This site on bacterial phosphoribosyl-AMP cyclohydrolase poses a mixed chemical problem. Much of it is a loop of glycines and small polar residues, with plenty of backbone to hydrogen bond to but little hydrophobic surface to bury. Beside it, a tyrosine and a valine sit among acidic side chains, so a binder has to cover them while accommodating the nearby charges.

The target sequence is: MTLDPQIAARLKRNADGLVTAVVQERGSKDVLMVAWMDDAALARTLETREATYYSRSRGQQWVKGETSGHTQYVHSVRLDCDGDTVLLTVDQVGGACHTGDHSCFDADVLLHPQD

The starting binder is an antibody Fv: VH: EVQLQESGPSLVKPSQTLSLTCSVTGDSITDGNWSWIRKFPGNKLEYMGYIDDGGKAEYHPSLKSRISITRDTSKNQYYLQLNSVTTEDTATYYCARAVLEYWGQGTSVTVSS VL: DIVLTQSPATLSVTPGDSVSLSCRASQSVGHFLHWYQQKSHESPRLLIKYAEQLLSGIPSRFSGSGSGTDFTLSINSVETEDFGMYFCQQNRQLLATFGGGTKLEIK

All structures and binding effects here come from a computational model, not from measurement. Numbering is sequential along each chain, and antibody residues are marked heavy or light. Each mutant is built on the best design so far, the template, and compared with it.

## Mutant 1: light Tyr50 and Arg92

Light Tyr50 to Trp, together with light Arg92 to Gln, makes predicted binding far weaker. In the template, light Tyr50 in CDR-L2 lies against target Glu50 and Tyr73, while light Arg92 in CDR-L3 hydrogen bonds to the backbone of target Gln92. The mutant cannot be placed reliably on the target, so there are no new contacts to interpret, and neither substitution can be blamed alone. Both are dropped.

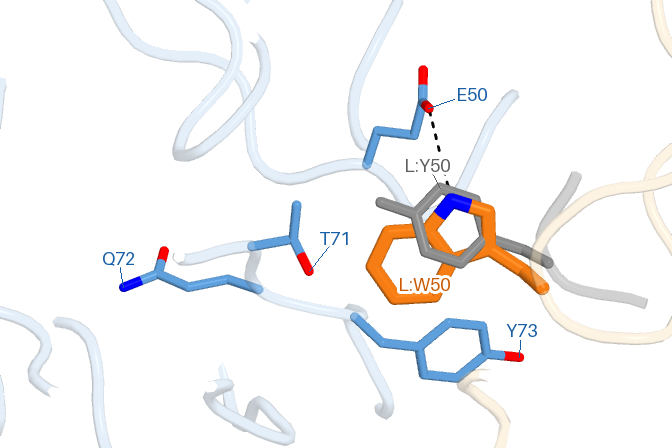
Light Tyr50 to Trp near target Glu50, Thr71, Gln72 and Tyr73, with the old side chain gray, the new one orange and target residues blue. Only one of the repeated predictions is pictured each time, with dashes for its possible hydrogen bonds; some don't hold up in repeat predictions, and the text doesn't count them.

## Mutant 2: heavy Asp31

Heavy Asp31 to Thr, in CDR-H1, leaves predicted affinity about the same. The Asp forms a salt bridge with target Arg58, whereas the Thr uses its backbone to hydrogen bond to target Thr67. Either the two interactions are of similar value or the salt bridge contributes little, as is common for exposed ion pairs. The template stays.

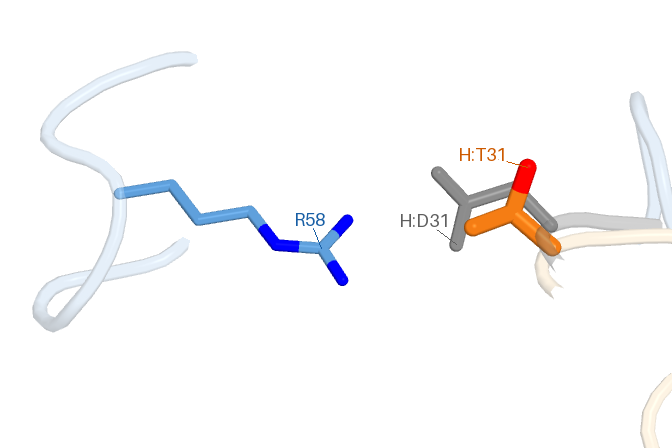
Heavy Asp31 to Thr, with target Arg58.

## Mutant 3: heavy Asp31

With heavy Asp31 to Ser, computed binding is essentially unchanged. Ser makes the same trade as Thr, and a backbone hydrogen bond between heavy Val99 and target Glu66 also disappears. The carboxylate looks dispensable, but removing it brings no gain, so Asp remains.

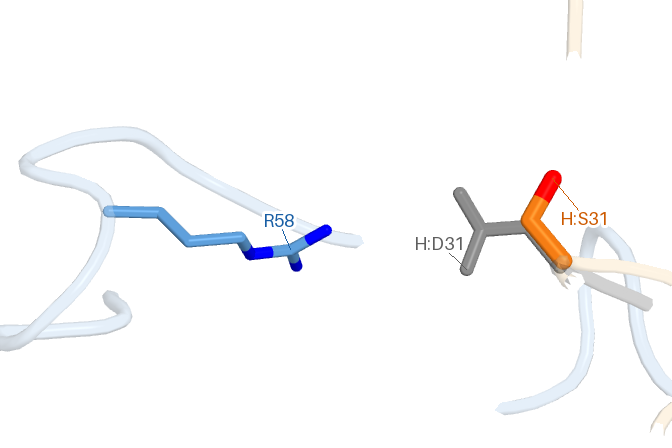
Heavy Asp31 to Ser, with target Arg58.

## Mutant 4: light Phe32

Changing light Phe32 to Ala decreases predicted affinity. This CDR-L1 ring rests against target Tyr73, Asp91 and Val93, while Ala only grazes Val93. New hydrogen bonds form from light His31 to target Asp91 and from light Tyr50 to target Thr71, but heavy Asn33, heavy Val99 and light Lys49 all lose contacts. The added polar bonds apparently cannot replace a ring covering the most hydrophobic part of the site. Phe is kept.

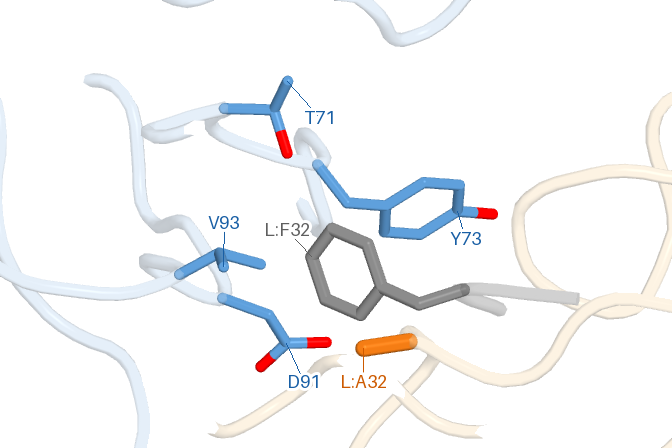
Light Phe32 to Ala among target Thr71, Tyr73, Asp91 and Val93.

## Mutant 5: heavy Gly32 and Asp53

Heavy Gly32 to Ala, together with heavy Asp53 to Tyr, makes predicted binding stronger. In CDR-H1, the Gly only brushes target Thr67 and Ser68, whereas Ala sits against Thr67. In CDR-H2, the Asp has no consistent partner, but Tyr reaches the backbone of target His98 with a hydrogen bond. Heavy Ala98 also settles against target Thr67, although heavy Val99 loses its backbone bond to target Glu66.

An added methyl and a longer hydrogen-bonding side chain both plausibly suit these loops, but their contributions cannot be separated. This mutant becomes the template.

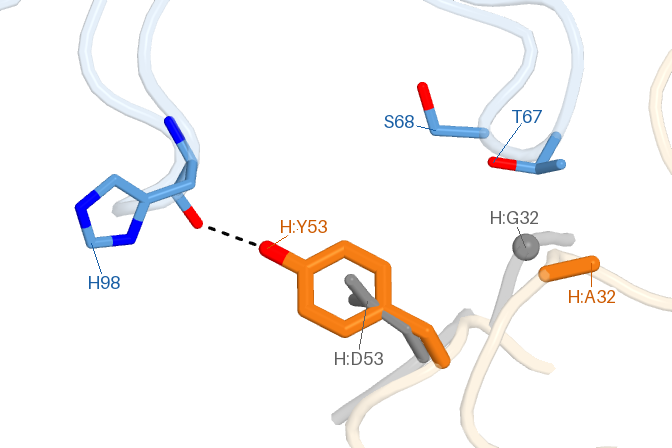
Heavy Gly32 to Ala and heavy Asp53 to Tyr, with target Thr67, Ser68 and His98.

## Mutant 6: heavy Arg97 and light Asn91

When heavy Arg97 to Lys is paired with light Asn91 to Asp, computed binding goes down sharply. Heavy Arg97 in CDR-H3 only skims target Glu66 and Thr67, as light Asn91 in CDR-L3 does target Val93. Such slight contacts do not explain the loss, and the mutant gives no trustworthy complex to inspect. Neither substitution is kept.

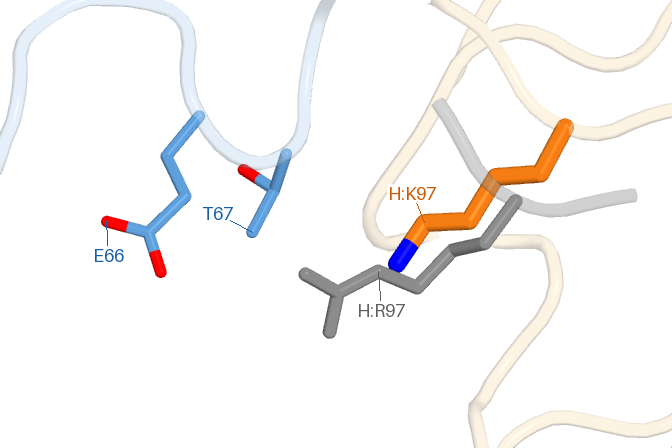
Heavy Arg97 to Lys beside target Glu66 and Thr67.

## Mutant 7: heavy Asn33 and Arg97

Combining heavy Asn33 to Gln with heavy Arg97 to Leu greatly decreases predicted affinity. Gln preserves what Asn does: a backbone-to-backbone hydrogen bond with target Thr67, plus packing against target Ser68 and a bond to its backbone. Leu loses the marginal contacts of the Arg, and neighbouring heavy Ala98 comes away from target Thr67.

Both mutants lacking heavy Arg97 fare badly, which may mean it supports the shape of CDR-H3, though each carries a second substitution. The template is unchanged.

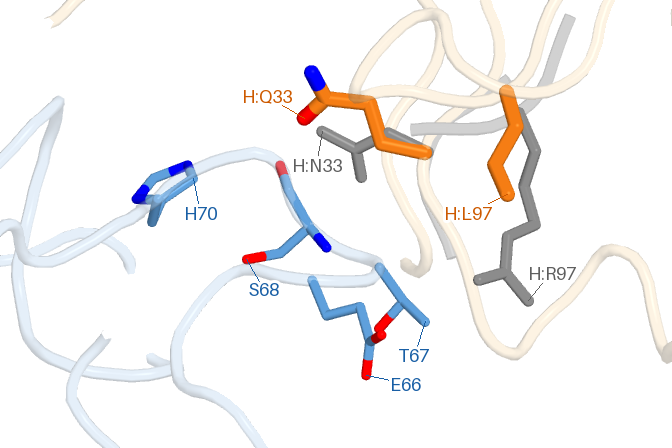
Heavy Asn33 to Gln and heavy Arg97 to Leu, with target Glu66, Thr67, Ser68 and His70.

## Mutant 8: light Arg92

Light Arg92 to Trp gives much weaker predicted binding. The hydrogen bond to the backbone of target Gln92 is replaced by packing against target Val93. A flexible, positive donor seems to suit this spot better than a rigid ring, perhaps partly because target Asp91 is nearby. Arg stays.

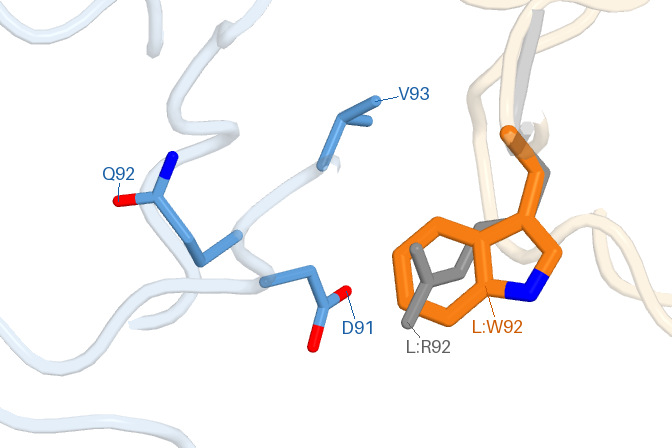
Light Arg92 to Trp near target Asp91, Gln92 and Val93.

## Mutant 9: heavy Asp31 and light Arg92

With heavy Asp31 to Ser and light Arg92 to Tyr, computed binding goes far down. In this template, heavy Asp31 bonds through its backbone to target Thr67, which Ser hardly reaches. Tyr loses the bond to target Gln92 and makes only glancing contact with target Val93. Since the Ser is tolerated in mutant 3 and replacing the Arg alone is costly in mutant 8, the light chain substitution is the likelier cause. Both are discarded.

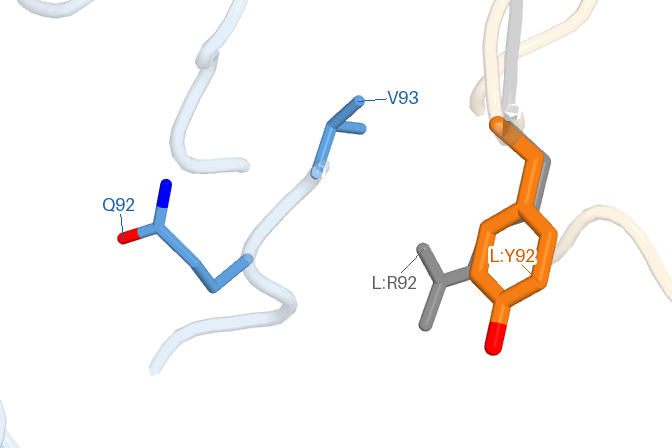
Light Arg92 to Tyr near target Gln92 and Val93.

## Mutant 10: heavy Ala98 and light Tyr50

Heavy Ala98 to Leu plus light Tyr50 to His decreases predicted affinity steeply. In the template, the Ala fits against target Thr67 and the Tyr against target Glu50 and Tyr73. Leu might crowd the loop, or His might cover too little surface, but with no dependable model of the bound mutant these are guesses. The template stands.

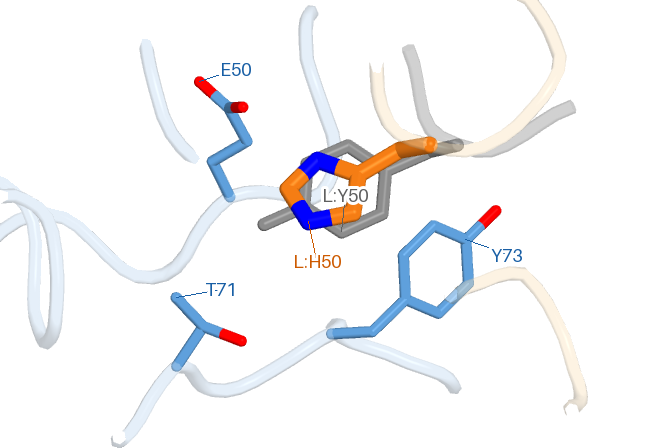
Light Tyr50 to His, with target Glu50, Thr71 and Tyr73.

## Mutant 11: heavy Asp31

Heavy Asp31 to Ser, now alone on the current template, leaves predicted binding level. Both residues hydrogen bond to target Thr67 through their backbone, which needs no particular side chain. This strengthens the case against the light chain Tyr in mutant 9. Asp is retained.

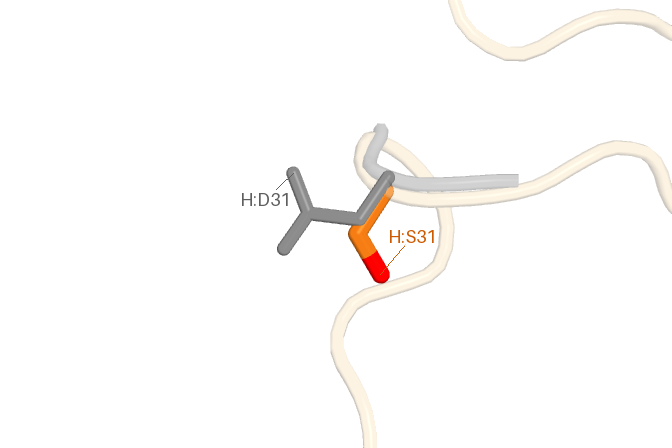
Heavy Asp31 to Ser, with no target residue close enough to draw.

## Mutant 12: light Gln53

Shortening light Gln53 to Asn increases predicted affinity. This CDR-L2 residue keeps its hydrogen bond to the backbone of target Thr48 and adds one to target Glu50. With one methylene fewer, the amide seems better placed to reach both partners, and it has less flexibility to lose on binding. Light Lys49 ends up near the like charge of target Arg44, apparently at an acceptable cost. Asn joins the template.

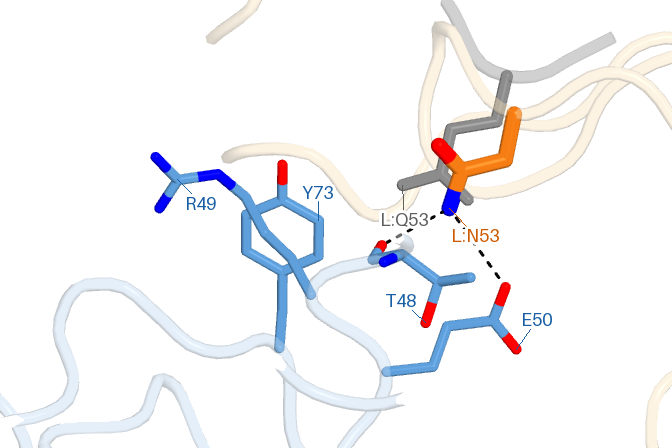
Light Gln53 to Asn near target Thr48, Arg49, Glu50 and Tyr73.

## Mutant 13: light Asn91

Lengthening light Asn91 to Gln makes no appreciable difference to computed binding. Either amide just grazes target Val93, and a new contact between light Tyr50 and target Thr71 brings no evident benefit. The substitution is not carried forward.

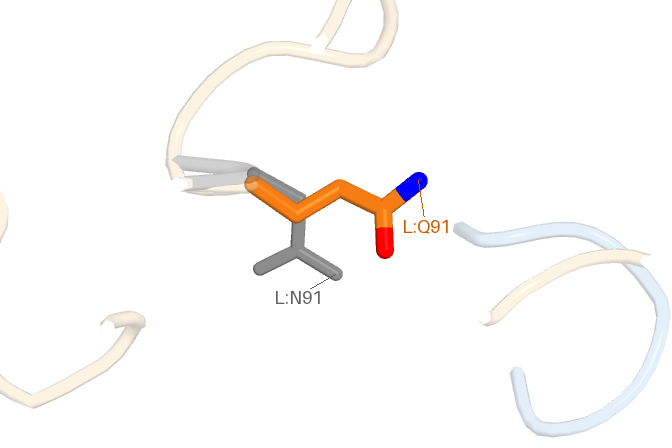
Light Asn91 to Gln, with no target residue near enough to show.

## Mutant 14: heavy Asp31

On the updated template, heavy Asp31 to Ser leaves predicted affinity about where it is. The backbone bond to target Thr67 fades to a slight touch, suggesting that even this interaction matters little. The template keeps Asp.

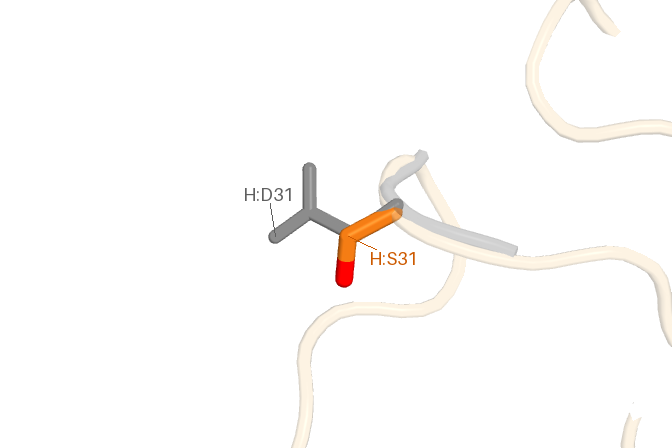
Heavy Asp31 to Ser, with no target residue within drawing range.

## Mutant 15: heavy Val99

With heavy Val99 to Gly, predicted binding is weaker. This CDR-H3 Val leans on target Glu66, which Gly scarcely contacts. Heavy Ala98 shifts from target Thr67 to Ser68, light Lys49 loses its packing against target Glu50, and light Leu94 picks up target Gly94. Removing the side chain probably costs direct contact and loosens the loop as well. Val stays.

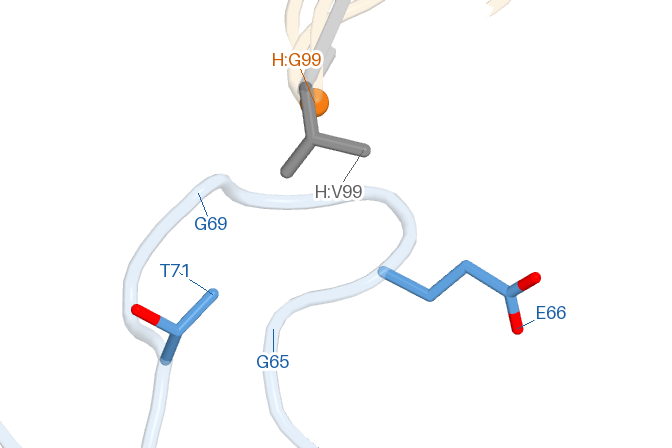
Heavy Val99 to Gly, with target Gly65, Glu66, Gly69 and Thr71.

## Mutant 16: heavy Lys56 and Glu101

Heavy Lys56 to Gly, paired with heavy Glu101 to Pro, sends computed binding down. Heavy position 56 in CDR-H2 has no lasting target contact either way. Pro removes a CDR-H3 negative charge close to target Glu66, which should help in principle, yet heavy Tyr53 loses its bond to target His98. Gly and Pro both alter backbone preferences, so either could disturb its loop. Neither is adopted.

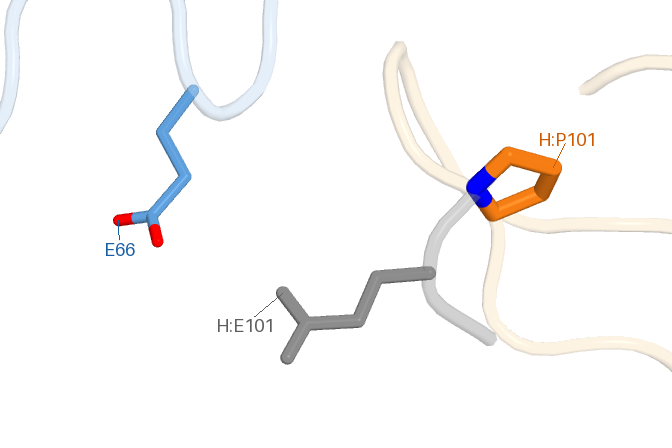
Heavy Glu101 to Pro, with target Glu66.

## Mutant 17: heavy Val99 and light Ala96

Heavy Val99 to Gly with light Ala96 to Tyr decreases predicted affinity. As in mutant 15, packing is lost at target Glu66, Thr67 and Glu50. Light Ala96 in CDR-L3 has no stable target contact, and Tyr only brushes target Gly69, which does not appear to compensate for the missing Val. Both substitutions are dropped.

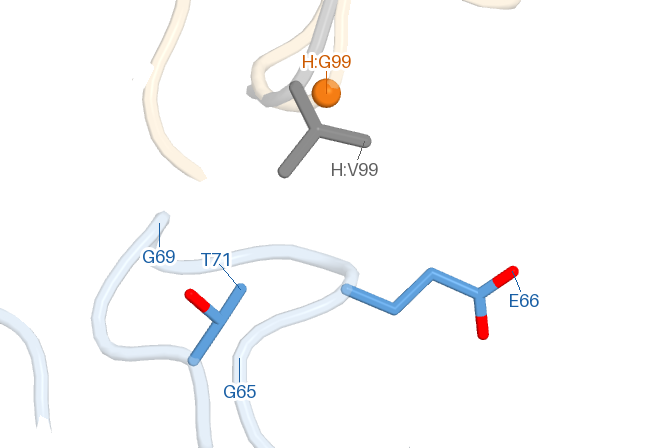
Heavy Val99 to Gly near target Gly65, Glu66, Gly69 and Thr71.

## What this target wants

The best design overall is mutant 12, carrying heavy Gly32 to Ala, heavy Asp53 to Tyr and light Gln53 to Asn. Its interface is modelled with confidence, and its predicted binding is far stronger than that of the starting Fv.

Its sequence is: VH: EVQLQESGPSLVKPSQTLSLTCSVTGDSITDANWSWIRKFPGNKLEYMGYIDYGGKAEYHPSLKSRISITRDTSKNQYYLQLNSVTTEDTATYYCARAVLEYWGQGTSVTVSS VL: DIVLTQSPATLSVTPGDSVSLSCRASQSVGHFLHWYQQKSHESPRLLIKYAENLLSGIPSRFSGSGSGTDFTLSINSVETEDFGMYFCQQNRQLLATFGGGTKLEIK

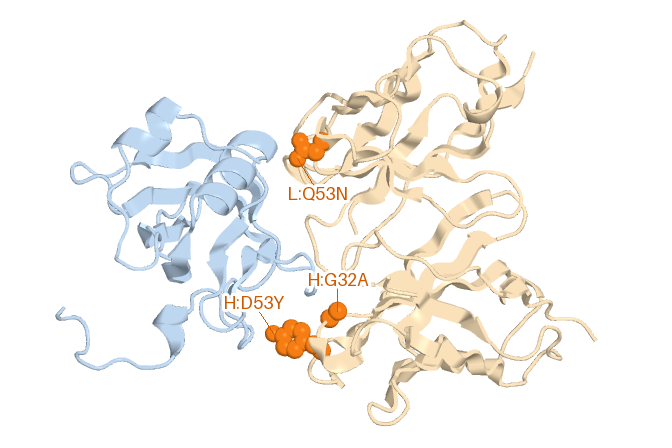
The final complex, with the target pale blue, the binder pale orange and side chains that differ from the start as orange spheres.

On the heavy chain, the predictions favor compact side chains fitted to the target's polar loop: Ala32 and Ala98 against target Thr67, Asn33 bonding to the loop backbone, and Val99 against target Glu66. Heavy Tyr53 lies on target Ser68 and bonds to the backbone of target His98, though its benefit is seen only together with heavy Ala32. Heavy position 31 accepts Asp, Ser or Thr.

On the light chain, they favor an aromatic Phe32 over target Tyr73 and Val93, and a short amide at position 53 linking target Thr48 and Glu50. Light Tyr50, His31 and Leu94 supply further packing, and light Lys49 forms a salt bridge with target Glu50. Light position 92 does better with Arg than with an aromatic residue, although its hydrogen bond to target Gln92 is not evident in the final model, so that bond may not be the whole reason.

The predictions argue against trimming away the side chains of light Phe32 or heavy Val99, or putting a ring at light position 92. They also suggest caution in replacing heavy Arg97 or light Tyr50, enlarging heavy Ala98, or putting Pro in CDR-H3, though that evidence comes only from double substitutions.